Substitutions in an antibody Fv against a bacterial heavy metal transport/detoxification protein

The target is a bacterial heavy metal transport/detoxification protein: MNQVTFNIEGMHCEACARTIRALLETEPGVKSVDVSFDPGTARILFDPNAANEARLKSRIEKPGYRVVDRAERP

The starting Fv, numbered sequentially along each chain, is: VH: QVQLQESGAELVRPGASVKLSCKASGYSFTIDFMNWVKQRPGQGLEWIGNILPLIDDVNYNQKFKDKATLTVDKSSNTAYIQLSSPTSEDSAVYYCTRFLATEFYWGQGTTLTVSA VL: DIQLTQSPALMSASPGEKVTMTCSASSSVYALYWYQQKPRSSPKPWIYLISNLESGVPARFSGSGSGTSYSLTISSMEAEDAATYYCQQYYYDPATFGGGTKLELK

Predicted starting complex, target first:
Amino acid sequence: MNQVTFNIEGMHCEACARTIRALLETEPGVKSVDVSFDPGTARILFDPNAANEARLKSRIEKPGYRVVDRAERP
Amino acid sequence: QVQLQESGAELVRPGASVKLSCKASGYSFTIDFMNWVKQRPGQGLEWIGNILPLIDDVNYNQKFKDKATLTVDKSSNTAYIQLSSPTSEDSAVYYCTRFLATEFYWGQGTTLTVSA
Amino acid sequence: DIQLTQSPALMSASPGEKVTMTCSASSSVYALYWYQQKPRSSPKPWIYLISNLESGVPARFSGSGSGTSYSLTISSMEAEDAATYYCQQYYYDPATFGGGTKLELK
Repeated sequence: MNQVTFNIEGMHCEACARTIRALLETEPGVKSVDVSFDPGTARILFDPNAANEARLKSRIEKPGYRVVDRAERP
Repeated sequence: QVQLQESGAELVRPGASVKLSCKASGYSFTIDFMNWVKQRPGQGLEWIGNILPLIDDVNYNQKFKDKATLTVDKSSNTAYIQLSSPTSEDSAVYYCTRFLATEFYWGQGTTLTVSA
Repeated sequence: DIQLTQSPALMSASPGEKVTMTCSASSSVYALYWYQQKPRSSPKPWIYLISNLESGVPARFSGSGSGTSYSLTISSMEAEDAATYYCQQYYYDPATFGGGTKLELK
């Protein structure tokens, strides 16, 4: 099992967090998801044989959110 | 181009259930919440609730939980609001709208008139 | 629920005047939105995330604020700016709207 934590821009609401959770939980290989919208983060536990960071990032960005490298916004 | 096309104006008698529709195009319908908003003549805007089609996650403003039922048809990219036991207080314009991220889009509105 | 209180409810301005209207939240909301609505039309998104103008919104408009206090400013009133302006938050459920400020051309 691998874990990744993404910092996400554009997550400005409670509904935003529910959307991102749903997108990630429906991706094959994802075991658990913890999403916060303030600060905007998603912690994901996944099977590296079934999922990878690039696909998880792509899943989040499809509706218009942006995954960033930095831990905090200024 | 994102488009939210709502059904036409409705005139109903009190108690006659009514179902309004909102057909979406130009984005991935299943991965965005669809919101419904009510505006009575000469009054402000009230959020009714939303639905996320991907998992049928429905959230209601407590004020409307016994009045409105939100559903979707994913095959036709259409969201619906059904109003139970309409009264004159339900006469309003009903908007479907999308509040995701930085992209806000509104339907043209459907006028519902509940005859006295 | 977060209550949004807009003031004034009604105001008038002559062409060229600076216009400022306010939106007060019952608790901090961190993201606030403005809409312009003209008669027989749906609300048009106008300002998003406190201070960002929607595409096609004239540069004479600006938004500002933080915490519980937010404002929309028109640096120089134009006839086309006469409309009702609503503020909105959706940071917390339920999404809520202000009661509106109706801006008339004097």

All structures and binding outcomes here are computed predictions, not measurements.

The first variant carries heavy-chain A101T, and predicted binding is stronger. The alanine in CDR-H3 only grazes target G10, whereas threonine packs against target Y65, a contact that neighbouring heavy-chain L100 gives up. The larger side chain probably reaches this surface better. This becomes the running best.

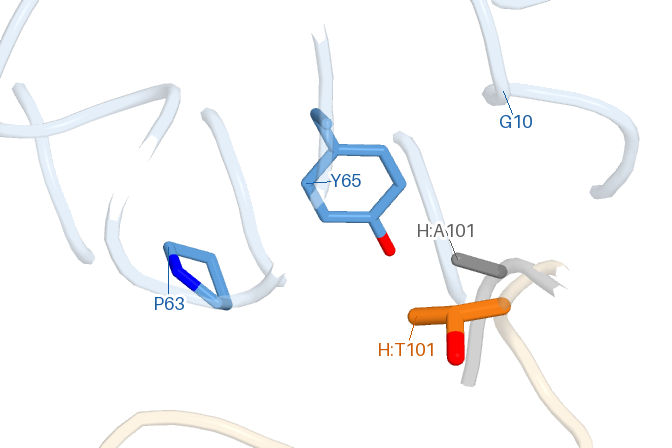
Heavy-chain A101T beside target G10, P63 and Y65, with the old side chain gray, the new one orange and target residues blue. In every panel, a dashed line is a polar contact in that particular model; a bond that most other predictions lack is treated as absent in the text.

Light-chain D93N makes the design far less likely to bind, by the model. This CDR-L3 aspartate forms a salt bridge with target R18 and a backbone hydrogen bond with target E14, despite their like charges. The variant cannot be placed reliably. Since asparagine keeps roughly the same shape, losing the charge that pairs with R18 is the likely cause.

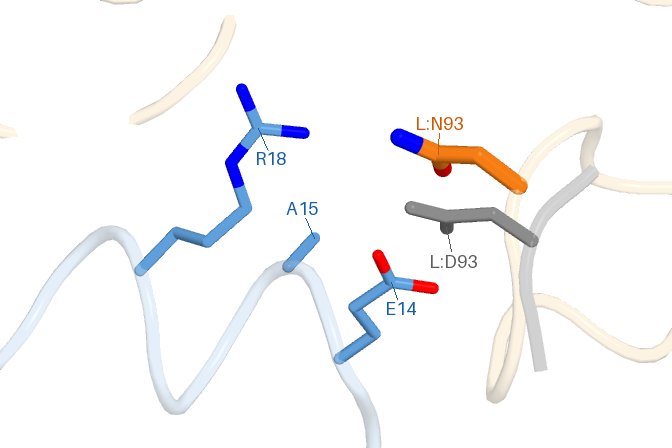
Light-chain D93N with target E14, A15 and R18.

With heavy-chain L52M, L54I and L100A together, predicted binding is much weaker. In the running best, L52 brushes target T19 and A22, L54 rests on target A22 and L23, and L100 meets target A15. No dependable pose emerges, so the loss cannot be traced to one leucine.

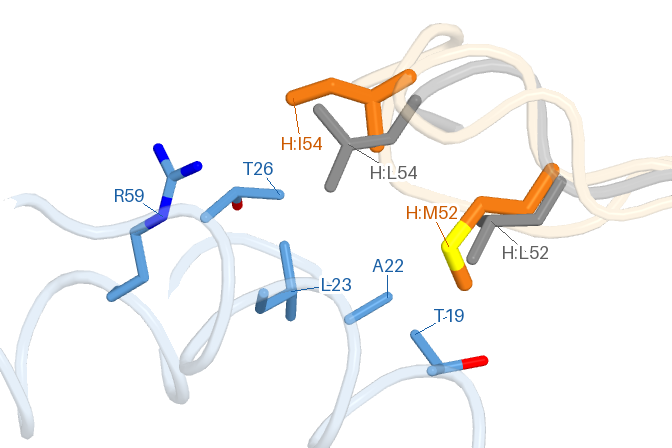
Heavy-chain L54I and L52M, overlaid on the earlier pose, near target T19, A22 and L23.

Combining light-chain Y90W, Y91S and D93R weakens predicted binding sharply. Y90 ordinarily lies against target C13, and Y91 against target H12, F37 and D38. The new arrangement is uncertain, but losing a broad aromatic contact and putting a positive charge near target R18 could both hurt.

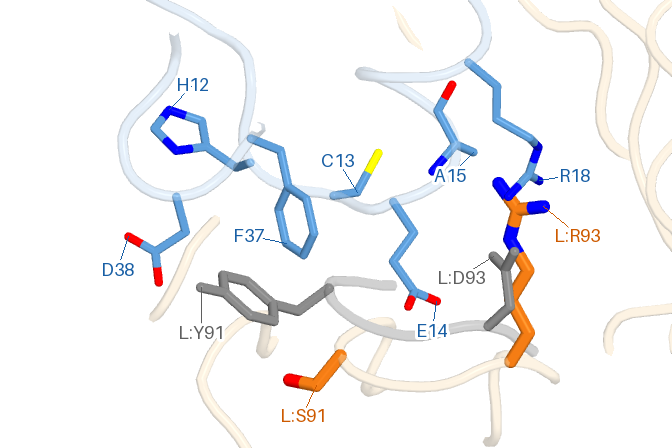
Light-chain Y91S and D93R, overlaid on the earlier pose, near target H12, E14, R18, F37 and D38.

Heavy-chain F33M, N50K and L54F also leave predicted binding far weaker. The original residues face a target helix, with F33 on A15 and T19, N50 just reaching A15, and L54 on A22 and L23. Lysine may be unwelcome near target R18, but without a reliable structure that is conjecture.

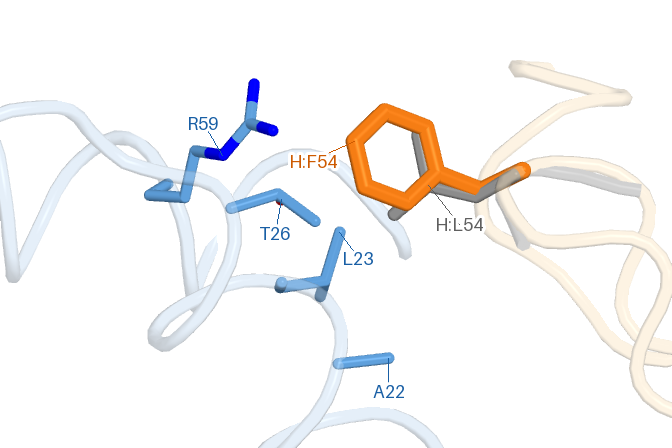
Heavy-chain L54F, overlaid on the earlier pose, near target A22, L23, T26 and R59.

Light-chain L49T gives weaker predicted binding. The CDR-L2 leucine packs against target H12, and the shorter, more polar threonine may cover that ring less well, although its placement is unresolved.

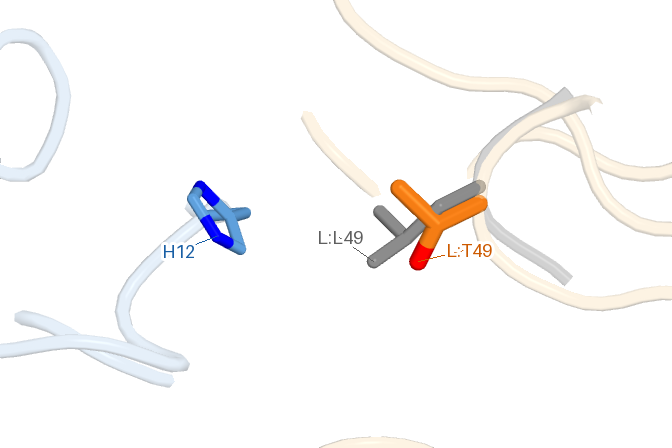
Light-chain L49T with target H12.

A variant with heavy-chain L100V and light-chain A31H and D93R is much less likely to bind, by the model. L100 had contacted target A15, and A31 had skimmed target H12. There is no trustworthy pose, but reversing the charge opposite target R18 is a plausible cause, given that merely neutralising it is so costly.

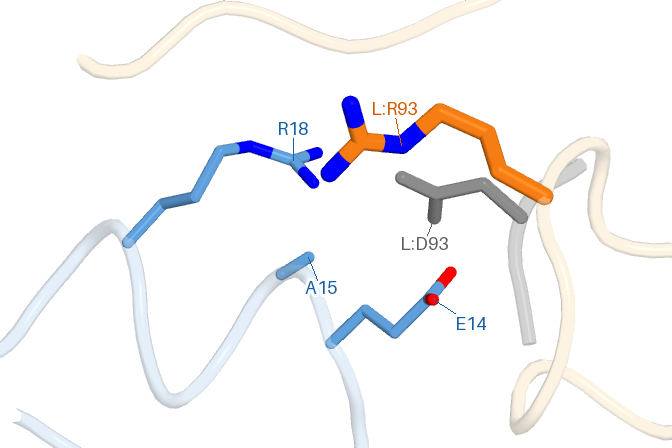
Light-chain D93R, overlaid on the earlier pose, near target E14, A15 and R18.

Heavy-chain L54M with light-chain Y33F and Y92L weakens predicted binding. These positions had supplied, respectively, packing on target A22 and L23, a glancing contact with target H12, and packing on target E14. The new contacts are too uncertain to explain the result, and the running best still carries only heavy-chain A101T.

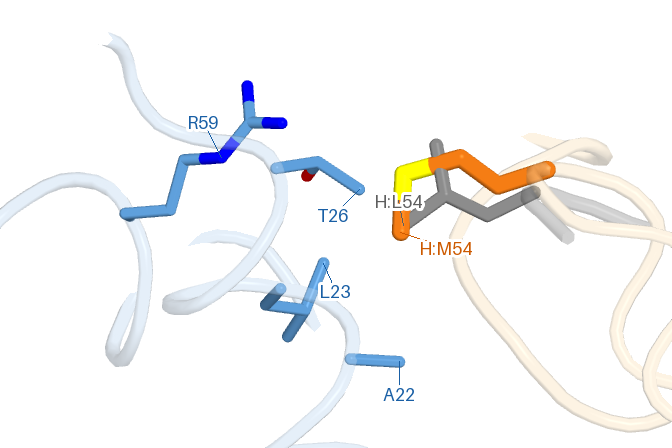
Heavy-chain L54M with target A22, L23, T26 and R59.

Heavy-chain F33L strengthens predicted binding and joins the running best. This CDR-H1 position keeps target A15 but releases target T19, which heavy-chain L52 takes up. Elsewhere, heavy-chain L54, D57 and L100 lose their contacts with target A22, R18 and A15, respectively. A less bulky side chain may suit the helix, but the contacts alone do not explain the gain.

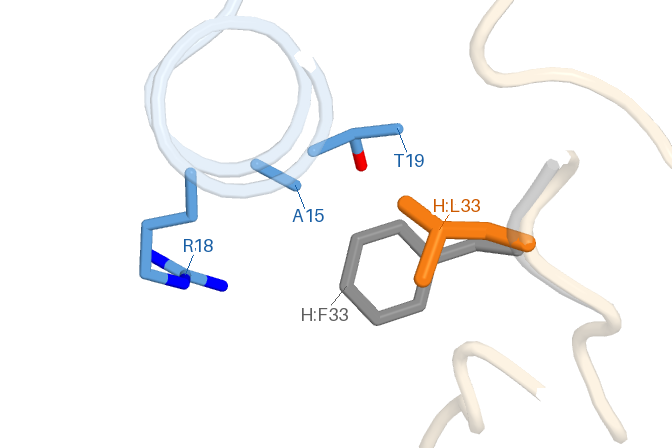
Heavy-chain F33L with target A15, R18 and T19.

Predicted binding for heavy-chain T102L with light-chain L49E and D93Y is far weaker. T102 has no stable target contact to lose, while the other substitutions remove the leucine on target H12 and the acid paired with target R18. Those two are the likelier causes, though the model settles on no pose.

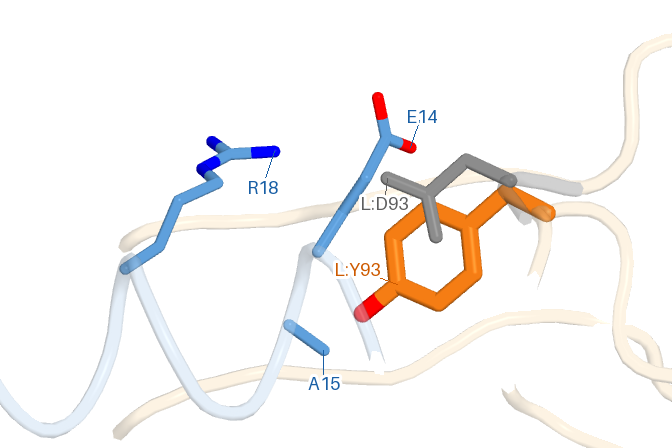
Light-chain D93Y with target E14, A15 and R18.

Pairing heavy-chain T102N with light-chain D93E gives stronger predicted binding, and both are carried forward. N102 hydrogen-bonds to the backbone of target G10 and touches target H12. E93 keeps the aspartate's interactions and adds packing on target A15. Heavy-chain N50 and D57 now also engage target R18, and heavy-chain L54 regains target A22, while heavy-chain I31 leaves target K62. The richer polar network probably helps, but neither substitution can be credited alone.

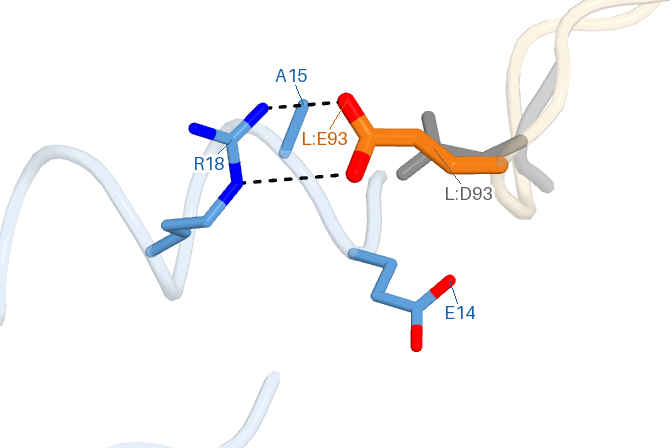
Light-chain D93E with target E14, A15 and R18.

Light-chain Y30S leaves predicted binding essentially unchanged. This CDR-L1 position trades packing on target H12 for a hydrogen bond to target D38, apparently an even exchange. The running best keeps its tyrosine.

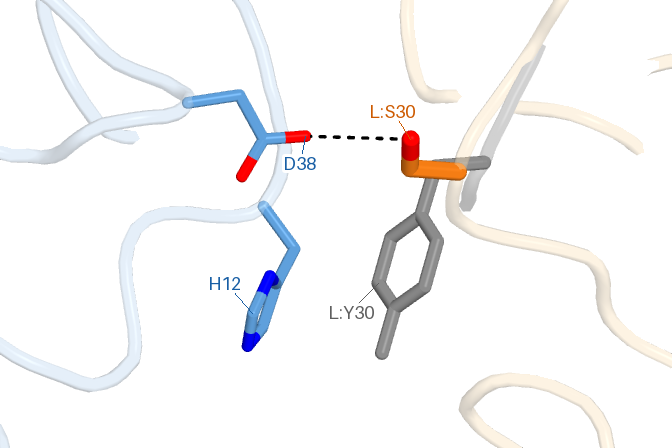
Light-chain Y30S with target H12 and D38.

Heavy-chain D32S, D57E and T101L make the design more likely to bind, by the model, and all enter the running best. Position 32 makes no lasting contact either way, and L101 covers target G64 and Y65 as threonine did. The clearest difference is that the longer E57 bridges to target R21 as well as R18, a plausible contribution that is not tested separately.

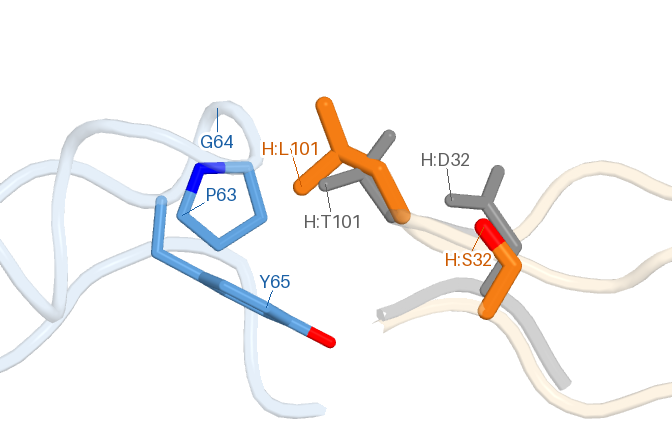
Heavy-chain T101L and D32S with target P63, G64 and Y65.

With heavy-chain L54F, F99W and L101W, predicted binding stays about level, and the running best stands. F54 keeps the leucine's contacts with target A22, L23 and T26. W99 loses target C13 and C16, and W101 shifts from target G64 and Y65 to E9 and G10. Gains elsewhere, including a hydrogen bond from heavy-chain R98 to the target P63 backbone, may offset losses such as the bridge to target R21.

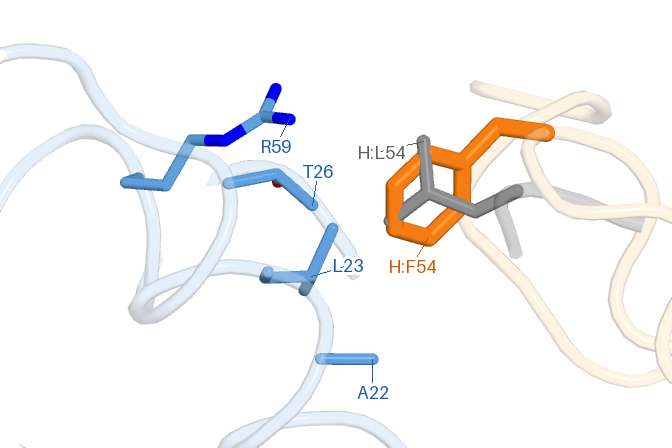
Heavy-chain L54F with target A22, L23, T26 and R59.

Heavy-chain I31N with light-chain Y91L and Y92F yields weaker predicted binding. N31 and F92 retain their predecessors' partners. L91 keeps target F37 and the backbone hydrogen bond to target E14, but loses target H12 and D38, and the bridge to target R21 also goes. The missing tyrosine at 91 is the leading suspect.

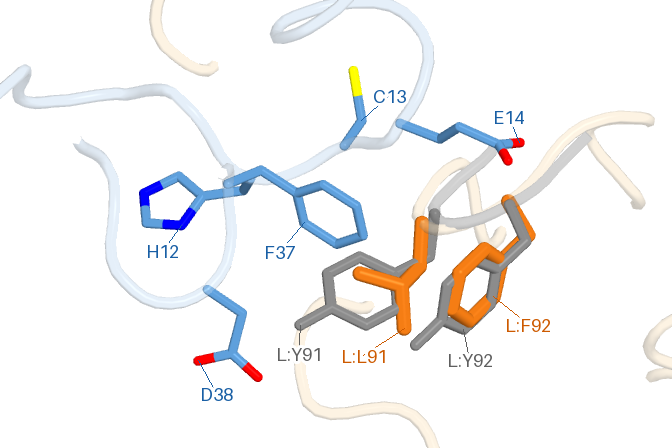
Light-chain Y91L and Y92F with target H12, E14, F37 and D38.

For heavy-chain L33M and L100Q with light-chain Y92R, predicted binding is stronger, making this the running best. M33 reaches target R18 as well as A15, and Q100 replaces packing on target P63 with a hydrogen bond to its backbone. R92 only skims target E14 and F37, where tyrosine had packed, so the heavy-chain changes look the likelier contributors, although none is isolated.

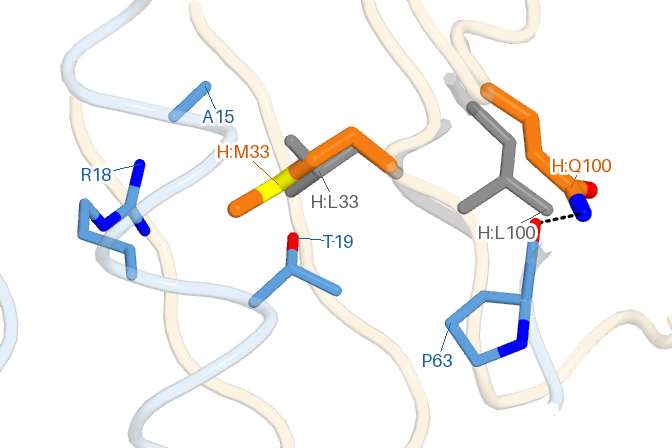
Heavy-chain L33M and L100Q with target A15, R18, T19 and P63.

Heavy-chain L52N weakens predicted binding and is not kept. Asparagine hydrogen-bonds to target T19 where leucine had packed. Its neighbours gain some packing, but heavy-chain M33 and N50 lose target R18, and heavy-chain I31 loses target L23. The new bond apparently does not repay those losses.

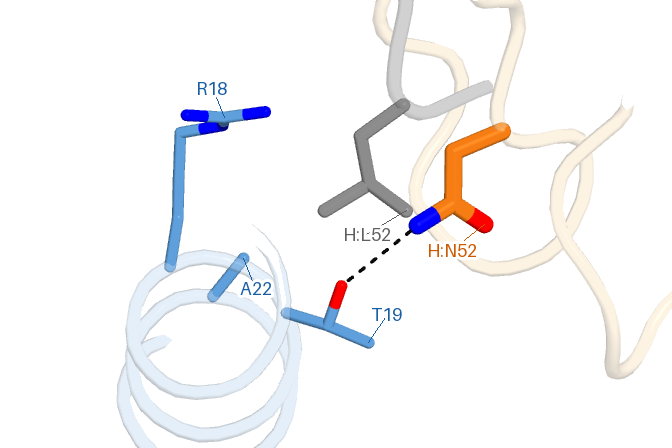
Heavy-chain L52N with target R18, T19 and A22.

The overall best carries heavy-chain D32S, F33M, D57E, L100Q, A101L and T102N, with light-chain Y92R and D93E. Its predicted binding is far stronger than the starting design's, and its interface is modelled with confidence. Its sequence is: VH: QVQLQESGAELVRPGASVKLSCKASGYSFTISMMNWVKQRPGQGLEWIGNILPLIDEVNYNQKFKDKATLTVDKSSNTAYIQLSSPTSEDSAVYYCTRFQLNEFYWGQGTTLTVSA VL: DIQLTQSPALMSASPGEKVTMTCSASSSVYALYWYQQKPRSSPKPWIYLISNLESGVPARFSGSGSGTSYSLTISSMEAEDAATYYCQQYYREPATFGGGTKLELK

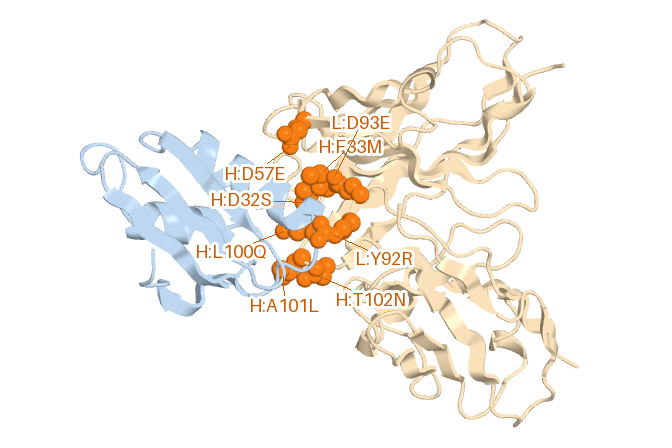
The final complex, with the target pale blue, the binder pale orange and side chains that differ from the start as orange spheres.

The predictions favor acidic side chains facing the target's helical arginines, with light-chain E93 on R18 and heavy-chain E57 on R18 and R21. Along that helix, from target A15 to L23, they favor hydrophobic residues at heavy-chain 31, 33, 52, 54 and 55, with leucine preferred to phenylalanine at 33 and methionine there in the best design.

On the target's loops, the favored design sets light-chain L49 against H12, light-chain Y91 across H12, F37 and D38, and light-chain Y90 and heavy-chain F99 against C13. Heavy-chain 101 does better with more than an alanine to cover target Y65, and amide side chains at heavy-chain 100 and 102 can hydrogen-bond to the target backbone at P63 and G10.

The predictions argue most clearly against giving up the acid at light-chain 93, since every variant lacking it fares far worse. They also disfavor the polar replacements tried at light-chain 49 and heavy-chain 52 and, less certainly, removing the tyrosine at light-chain 91.